A lone tryptophan sits on a strand beside a mostly helical patch of our target, a RelE/ParE family toxin from Actinomadura. Around it lie a methionine, small side chains and a scattering of charges. Facing this site is a helical minibinder of 89 residues. Every structure and outcome here comes from a structural model, so the effects are plausible predictions that no measurement has confirmed.

The target sequence: MGGGGPTGGDVPRGGHALPARGNRVKIEWSPAAKRSAARFMRDQDGMCRLVAAIDRLADDPRPPDAFIRGEYHRLRIGPYRVMYLIQDQLITIDHVDRIADQGE

The starting binder: MKKKLKKLKKKISEAYKLVSKLRRKVEKGDGGPAKVIKKIRKIAKEIIEIIIEIEDEEELSEEIEEQAVMYLEILIEFQQLLRELKKKQ

Predicted starting complex, target first:
């Protein structure tokens, strides 16, 4: 819907009446993604933003700022890049990197 | 260093219990999550401070990395629960 109006906006009334779990894509973090992200826990604010942004993928798996390369989707959240795969109703978080760590 | 790791494990266990309590409040729709959220934010800050102290004094061990991963899992669920609460507004 490219118009200015909130044409789909009357849906958020009933999170209880319409449990969104059937409309949300499931997000799973691979063990490697958890280990890679855990290295950055010193950046508490950045990690909170990263986790929140990943959670939003369940409602919007292909945000316009995500880059697609082959089968992978790449999302930038501050200094971090998240690589993920989409298969049907499942998003798999593959790994997390920090751009600033690339050696300079 | 064993003393700081033991403290870290204890704080992470406490955080898990608090997030589980918040999950139950969100699922039942019972009021009053604000106090639990405040406790989670406080213990999360304590956990990060302990992790930083450990990292500053020595290299990470596998056990410390396991604890950091457990904390990340708690953070993931906490953010999901916060989002669920905001969607009801």
């Amino acid at each position: 819907m490219g118009g200015g109006g909130p044409t789909g906006g009357d849906v958020p009334r009933g999170g209880h009446a319409l449990p969104a779990r059937g409309n949300r894509v499931k997000i799973e973090w691979s063990p490697a993604a958890k280990r890679s992200a855990a290295r950055f826990m010193r950046d508490q604010d950045g990690m909170c933003r990263l986790v929140a942004a990943i959670d939003r993928l369940a409602d919007d798996p292909r945000p316009p700022d995500a880059f697609i390369r082959g089968e992978y989707h790449r999302l930038r959240i501050g200094p971090y890049r998240v690589m993920y795969l989409i298969q049907d109703q499942l998003i798999t978080i593959d790994h997390v990197d920090r751009i600033a760590d690339q050696g300079e | 260093m064993k003393k700081k790791l033991k403290k870290l494990k204890k704080k992470i266990s406490e955080a898990y219990k608090l997030v589980s309590k918040l999950r139950r409040k969100v699922e039942k729709g019972d009021g009053g999550p604000a106090k639990v959220i405040k406790k989670i934010r406080k213990i999360a800050k304590e956990i990060i401070e302990i992790i930083i102290e450990i990292e500053d004094e020595e290299e990470l061990s596998e056990e410390i990395e396991e604890q950091a991963v457990m904390y990340l899992e708690i953070l993931i669920e906490f953010q999901q629960l916060l989002r669920e609460l905001k969607k009801k507004q």

The binder's second helix lies against target M41, R42 and Q44, while its third runs past W29, K34 and V51 toward R24 and D55. Each variant is compared with the template, the best design so far, and changes carry forward only when their variant replaces it.

## Positions 52, 55 and 72

We begin with I to Q at position 52, E to W at 55 and L to Q at 72. Binder I52 rests on target R42, E55 pairs with its charge, and L72 lies against target W29 and K34. Predicted affinity falls. Binder Q52 and W55 both touch R42, but W55 cannot form the salt bridge, and Q72 leaves the target's tryptophan. Losing a charge pair and a hydrophobic contact together probably explains it.

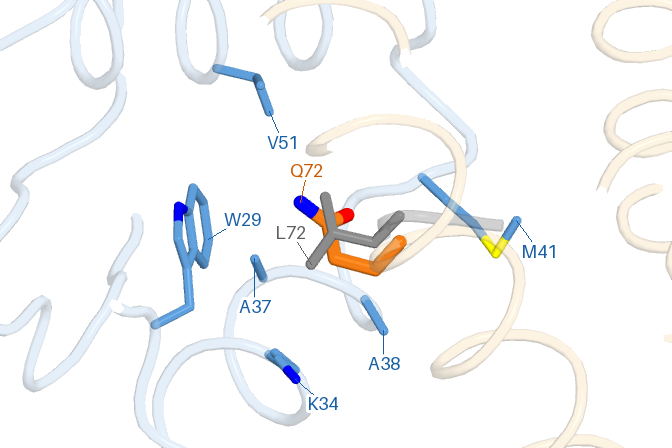
L to Q at binder position 72 near target W29, K34 and A37, with the old side chain gray, the new one orange and target residues blue. Dashes in these pictures mark polar contacts in a single prediction; the text follows the consensus of the predictions, so the two can differ.

## Positions 56 and 73

Now take D to N at position 56 and E to A at 73. The original acids form salt bridges with target R42 and K34, respectively. This variant comes out behind in the prediction. Binder N56 manages a hydrogen bond to R42, while A73 has no stable contact, suggesting that this basic stretch prefers charged partners.

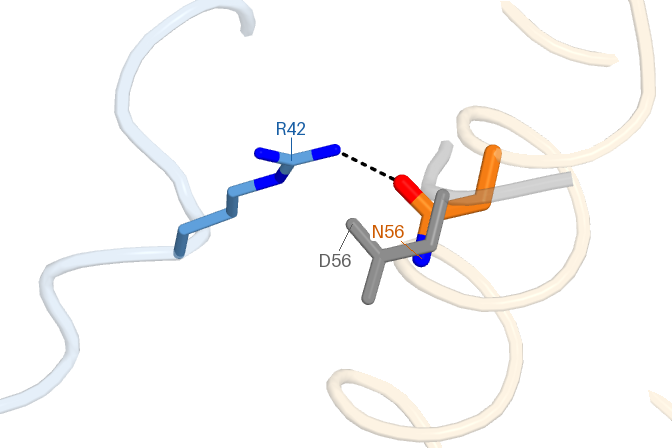
D to N at binder position 56, beside target R42.

## Positions 66 and 87

Here we make E to K at position 66 and K to E at 87, neither of which steadily touches the target. The pair is predicted to improve binding and enters the template. Binder K66 still has no partner, E87 sits near the like charge of target D59, and I48 gains contact with target R42. These contacts offer no clear explanation.

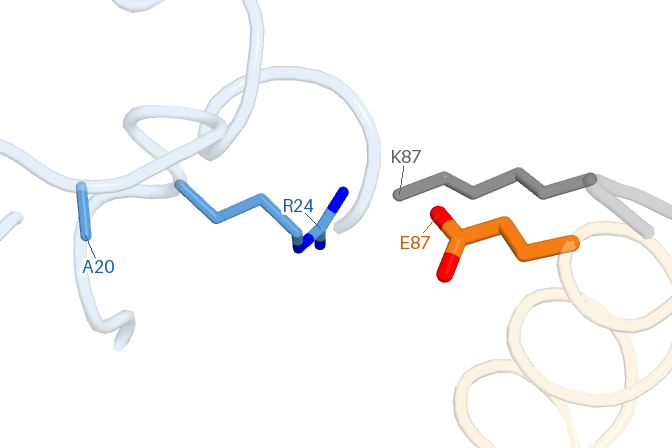
K to E at binder position 87, with target A20 and R24.

## Positions 48, 51 and 56

Next come I to P at position 48, I to K at 51 and D to N at 56. Binder I48 lies against target M41, R42 and Q44, I51 grazes M41, and D56 pairs with R42. Predicted affinity falls sharply. Binder P48 keeps the old contacts, but K51 and N56 hold none. Proline may strain the helix, and the charge changes probably make it less welcoming to the target's arginine.

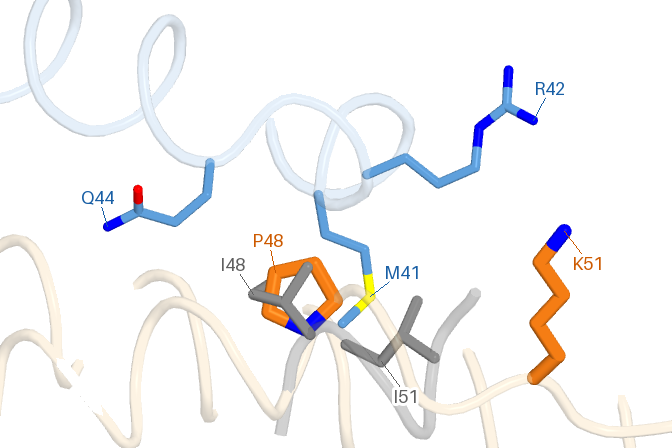
I to P at binder position 48 and I to K at 51, near target M41, R42 and Q44.

## Positions 48, 60 and 69

Consider I to S at position 48, L to F at 60 and V to I at 69. Binder I48 covers target M41, R42 and Q44, L60 is an unengaged loop residue, and V69 meets target K34 and R35. The combination comes out ahead in the prediction and becomes the template. Binder S48 only brushes its neighbours, F60 has no steady contact, and I69 keeps the same partners. Meanwhile, binder I51 and A68 settle onto target M41. Perhaps the smaller serine lets the helices sit closer, though no change is tested alone.

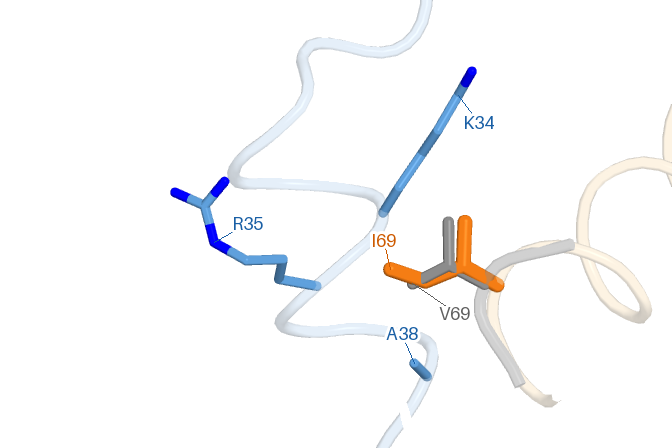
V to I at binder position 69, beside target K34, R35 and A38.

## Positions 84 and 86

We turn to E to M at position 84 and K to E at 86, both without lasting target contacts in this template. Predicted affinity stays about level, and the template stands. Neither new side chain engages the target, which may be why they are tolerated.

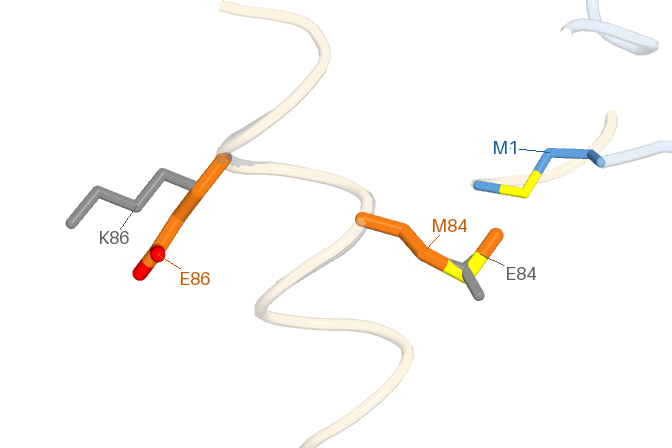
E to M at binder position 84 and K to E at 86, with target M1 and the old binder overlaid on the new pose.

## Positions 65 and 86

This variant combines E to R at position 65 with K to E at 86. Binder E65 skims target R35 and A38, while K86 has no partner. The changes are expected to hurt considerably. Neither new residue makes steady contact, and binder A68 and L75 lose target A38 and C48. Since E86 was tolerated in the previous pairing, suspicion falls on R65, which target R35 may repel.

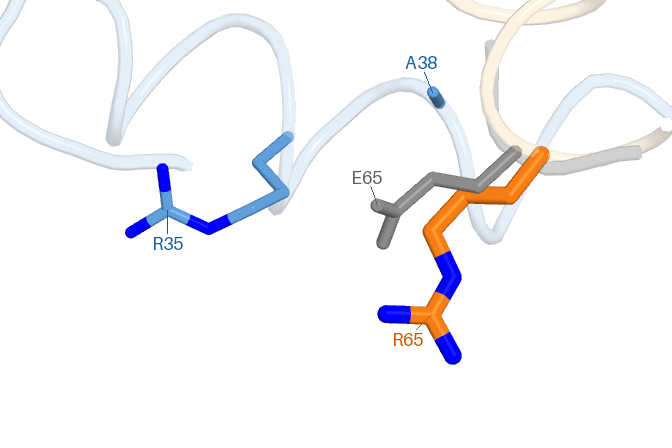
E to R at binder position 65, near target R35 and A38.

## Positions 65 and 79

Now we have E to M at position 65 and Q to G at 79. Binder E65 lightly touches target R35 and A38, and Q79 spans target V51, A52 and D55. The model predicts impaired binding. Binder M65 rests on R35, but G79 touches nothing steadily, and A68 loses target A38 and M41. Glycine probably leaves a gap and loosens the helix.

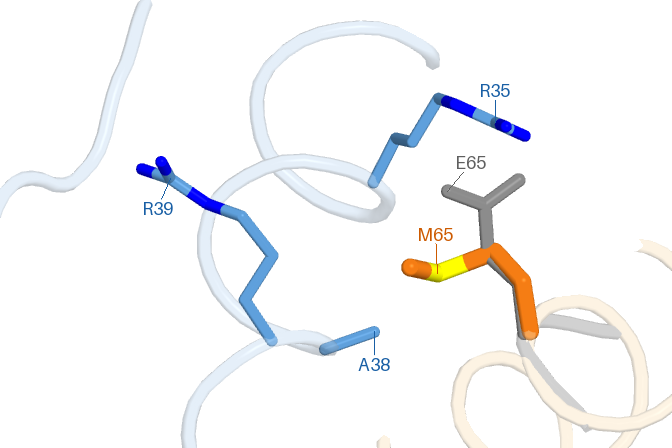
E to M at binder position 65, with target R35, A38 and R39.

## Positions 37, 51, 52 and 57

Here are I to L at position 37, I to V at 51, I to A at 52 and E to K at 57. Binder I51 contacts target M41 and R42, I52 contacts R42, and the others have no steady partner. In the prediction, the variant comes out behind. The smaller V51 and A52 keep their contacts, yet binder L72 loses target M41 and L75 loses target C48. Trimming adjacent side chains together may disturb how the helices sit.

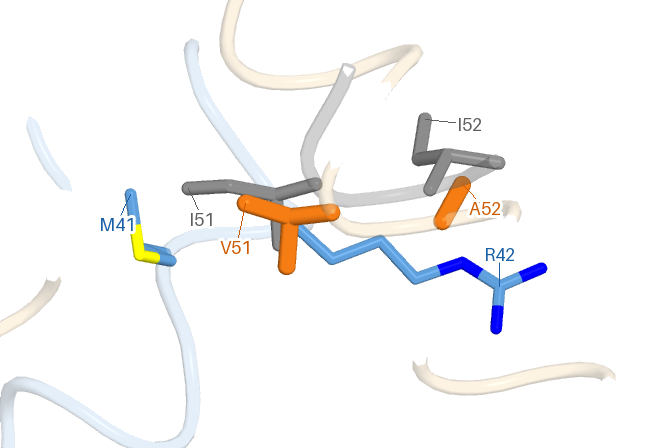
I to V at binder position 51 and I to A at 52, against target M41 and R42.

## Positions 44, 51 and 73

Take A to R at position 44, I to N at 51 and E to A at 73. Binder A44 grazes target Q44, I51 lies on target M41 and R42, and E73 pairs with target K34. Predicted affinity falls steeply. Binder R44 reaches target C48, but N51 barely meets R42, I52 loses it, and the K34 salt bridge disappears. The new contact apparently cannot repay those losses.

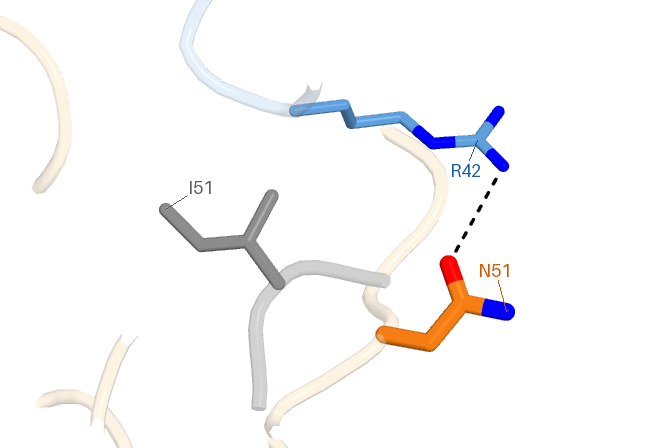
I to N at binder position 51 near target R42, with the old binder overlaid on the new pose.

## Positions 45, 48, 56 and 87

Next are K to L at position 45, S to D at 48, D to I at 56 and E to K at 87. Binder K45 brushes target Q44, S48 brushes M41, R42 and Q44, and D56 brushes R42. Binder E87, still near target D59, pairs with R24 in this template. The set is predicted to impair binding severely. Binder D48 meets Q44, L45 and I56 are unengaged, and K87 only grazes target N23. Removing acids near target arginines may contribute, along with binder I51 losing M41.

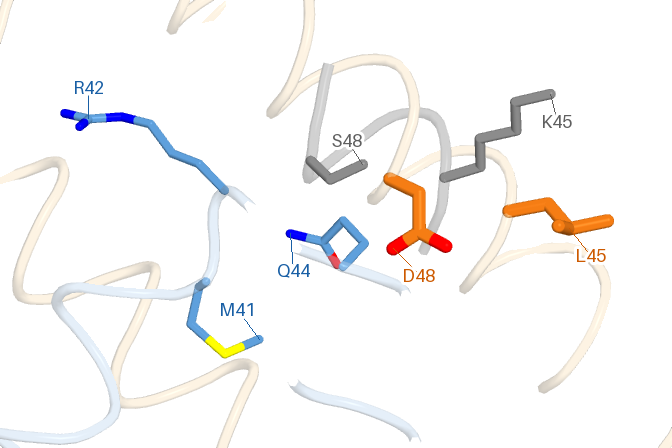
S to D at binder position 48 and K to L at 45, near target M41, R42 and Q44.

## Positions 48 and 52

We follow with S to E at position 48 and I to N at 52. The serine lightly touches target M41, R42 and Q44, and the isoleucine rests on R42. Together the changes are expected to hurt. Binder E48 lies against Q44, and N52 makes a backbone hydrogen bond with R42. These contacts may not repay the cost of stripping water from polar groups.

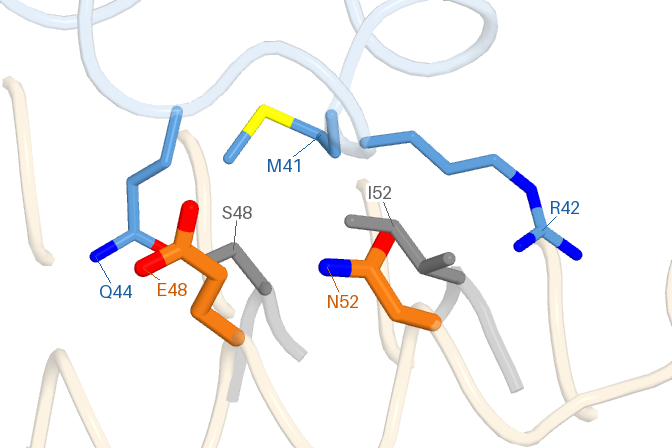
S to E at binder position 48 and I to N at 52, with target M41, R42 and Q44.

## Positions 40, 41, 52 and 82

Now consider I to R at position 40, R to N at 41, I to A at 52 and L to I at 82. Of the original residues, only I52 steadily touches the target, at R42. Predicted affinity rises, and this becomes the template. Binder R40 reaches target C48, N41 skims target Q44, and both A52 and S48 rest on R42. The added reach may help. Alanine at 52 also appeared in a losing variant, so its value probably depends on its company, here including an intact I51.

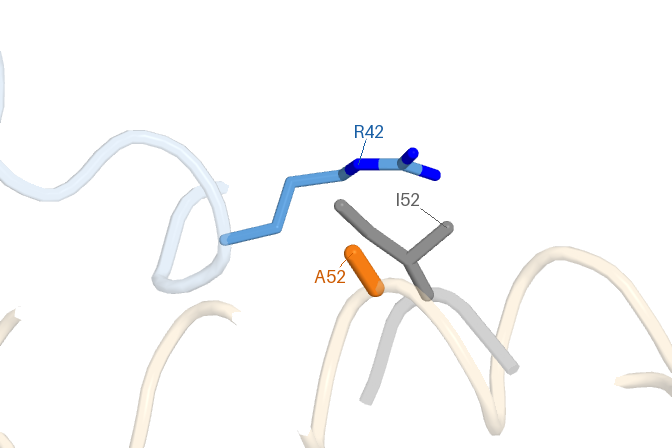
I to A at binder position 52, beside target R42.

## Positions 52, 71 and 75

This variant carries A to G at position 52, Y to R at 71 and L to H at 75, where the old residues contact target R42, M41 and C48, respectively. It comes out far behind in the prediction. Binder R71 hydrogen-bonds to the M41 backbone and H75 still meets C48, but G52, S48 and I51 all lose R42. Polar groups probably suit this greasy patch poorly, and glycine may weaken the helix.

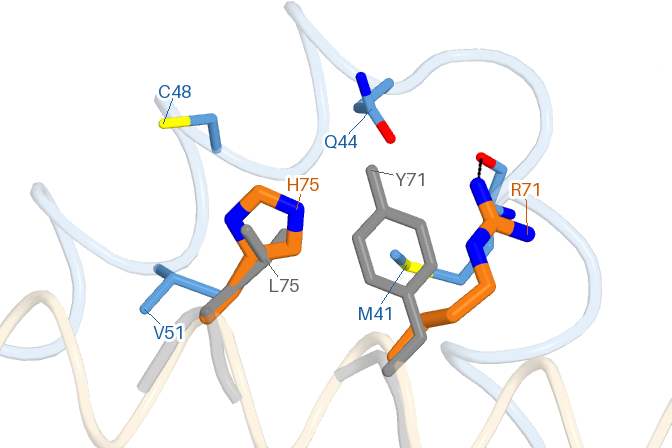
L to H at binder position 75 and Y to R at 71, near target M41, Q44, C48 and V51.

## Positions 44, 55, 69 and 83

Here we make A to T at position 44, E to I at 55, I to L at 69 and R to Q at 83. Binder A44 grazes target Q44 and C48, and I69 lies on K34 and R35. Binder E55 pairs with target R42, and R83 with target D55, despite nearby R24. The predicted loss of affinity is large. The binder shifts, with T44 on C48, I55 on R42, L69 adding A38, and Q83 only brushing R24 and its surroundings. Losing the original salt bridges plausibly unsettles the pose.

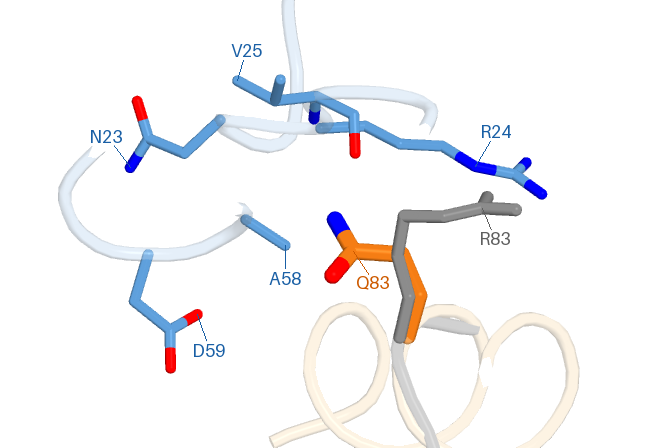
R to Q at binder position 83 near target R24, V25 and A58, with the old binder overlaid on the new pose.

## Positions 44, 52, 76 and 83

Take A to V at position 44, A to L at 52, I to M at 76 and R to H at 83. Binder A44 skims target Q44 and C48, A52 meets R42, I76 covers W29 and V51, and R83 pairs with target D55. These changes are expected to hurt badly. Binder V44 touches Q44, M76 keeps its partners and H83 hydrogen-bonds to target R24, but L52 loses R42 and the D55 salt bridge is gone. That lost pairing and extra bulk on the second helix are plausible causes.

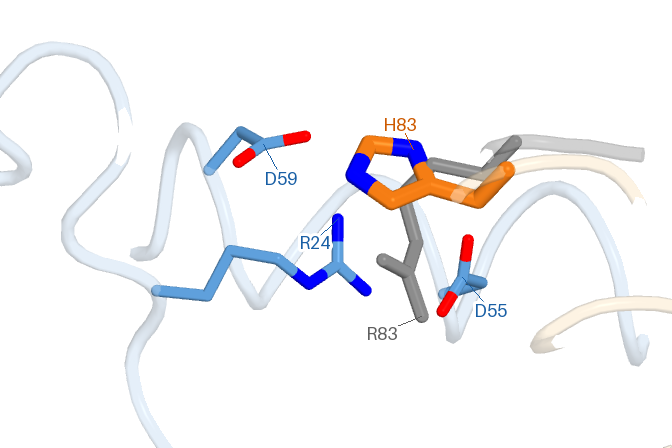
R to H at binder position 83, with target R24, D55 and D59.

## What the target wants

The best design is the template that introduced binder R40. It comes out far ahead of the start in the prediction, with a confidently modelled interface.

Its sequence: MKKKLKKLKKKISEAYKLVSKLRRKVEKGDGGPAKVIKKRNKIAKEISEIIAEIEDEEEFSEEIEKQAIMYLEILIEFQQLIRELKEKQ

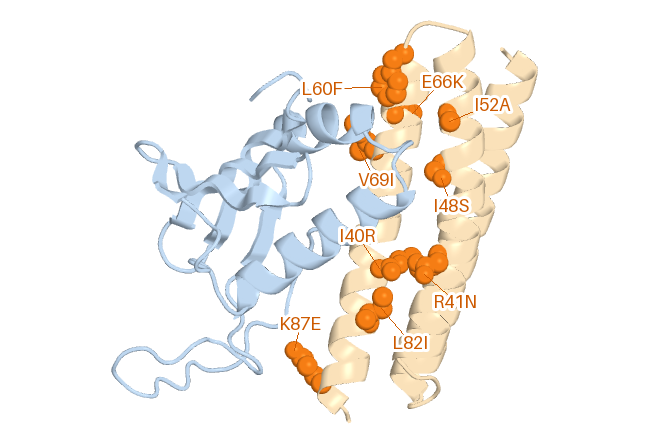
The final complex, with the target pale blue, the binder pale orange and side chains that differ from the start as orange spheres.

The predictions favor a hydrophobic centre, with binder L72 and I76 on target W29, I51, A68 and Y71 around target M41, and L75 on target C48. Binder I69 lies along target K34 and R35, and Q79 covers target V51. Farther out, binder R40 reaches C48, and F60 now rests on target A38 and R39.

Around that centre they favor matched charges: acids at binder 55 and 56 for target R42, an acid at 73 for target K34, and arginine at 83 for target D55. Small residues at binder 44, 48 and 52 suit the best design.

They disfavor proline or glycine in the contacting helices, polar replacements in the centre, arginine at binder 65 and giving up those salt bridges. Because every variant combines changes, these preferences are inferences from patterns, and no single position has been tested alone.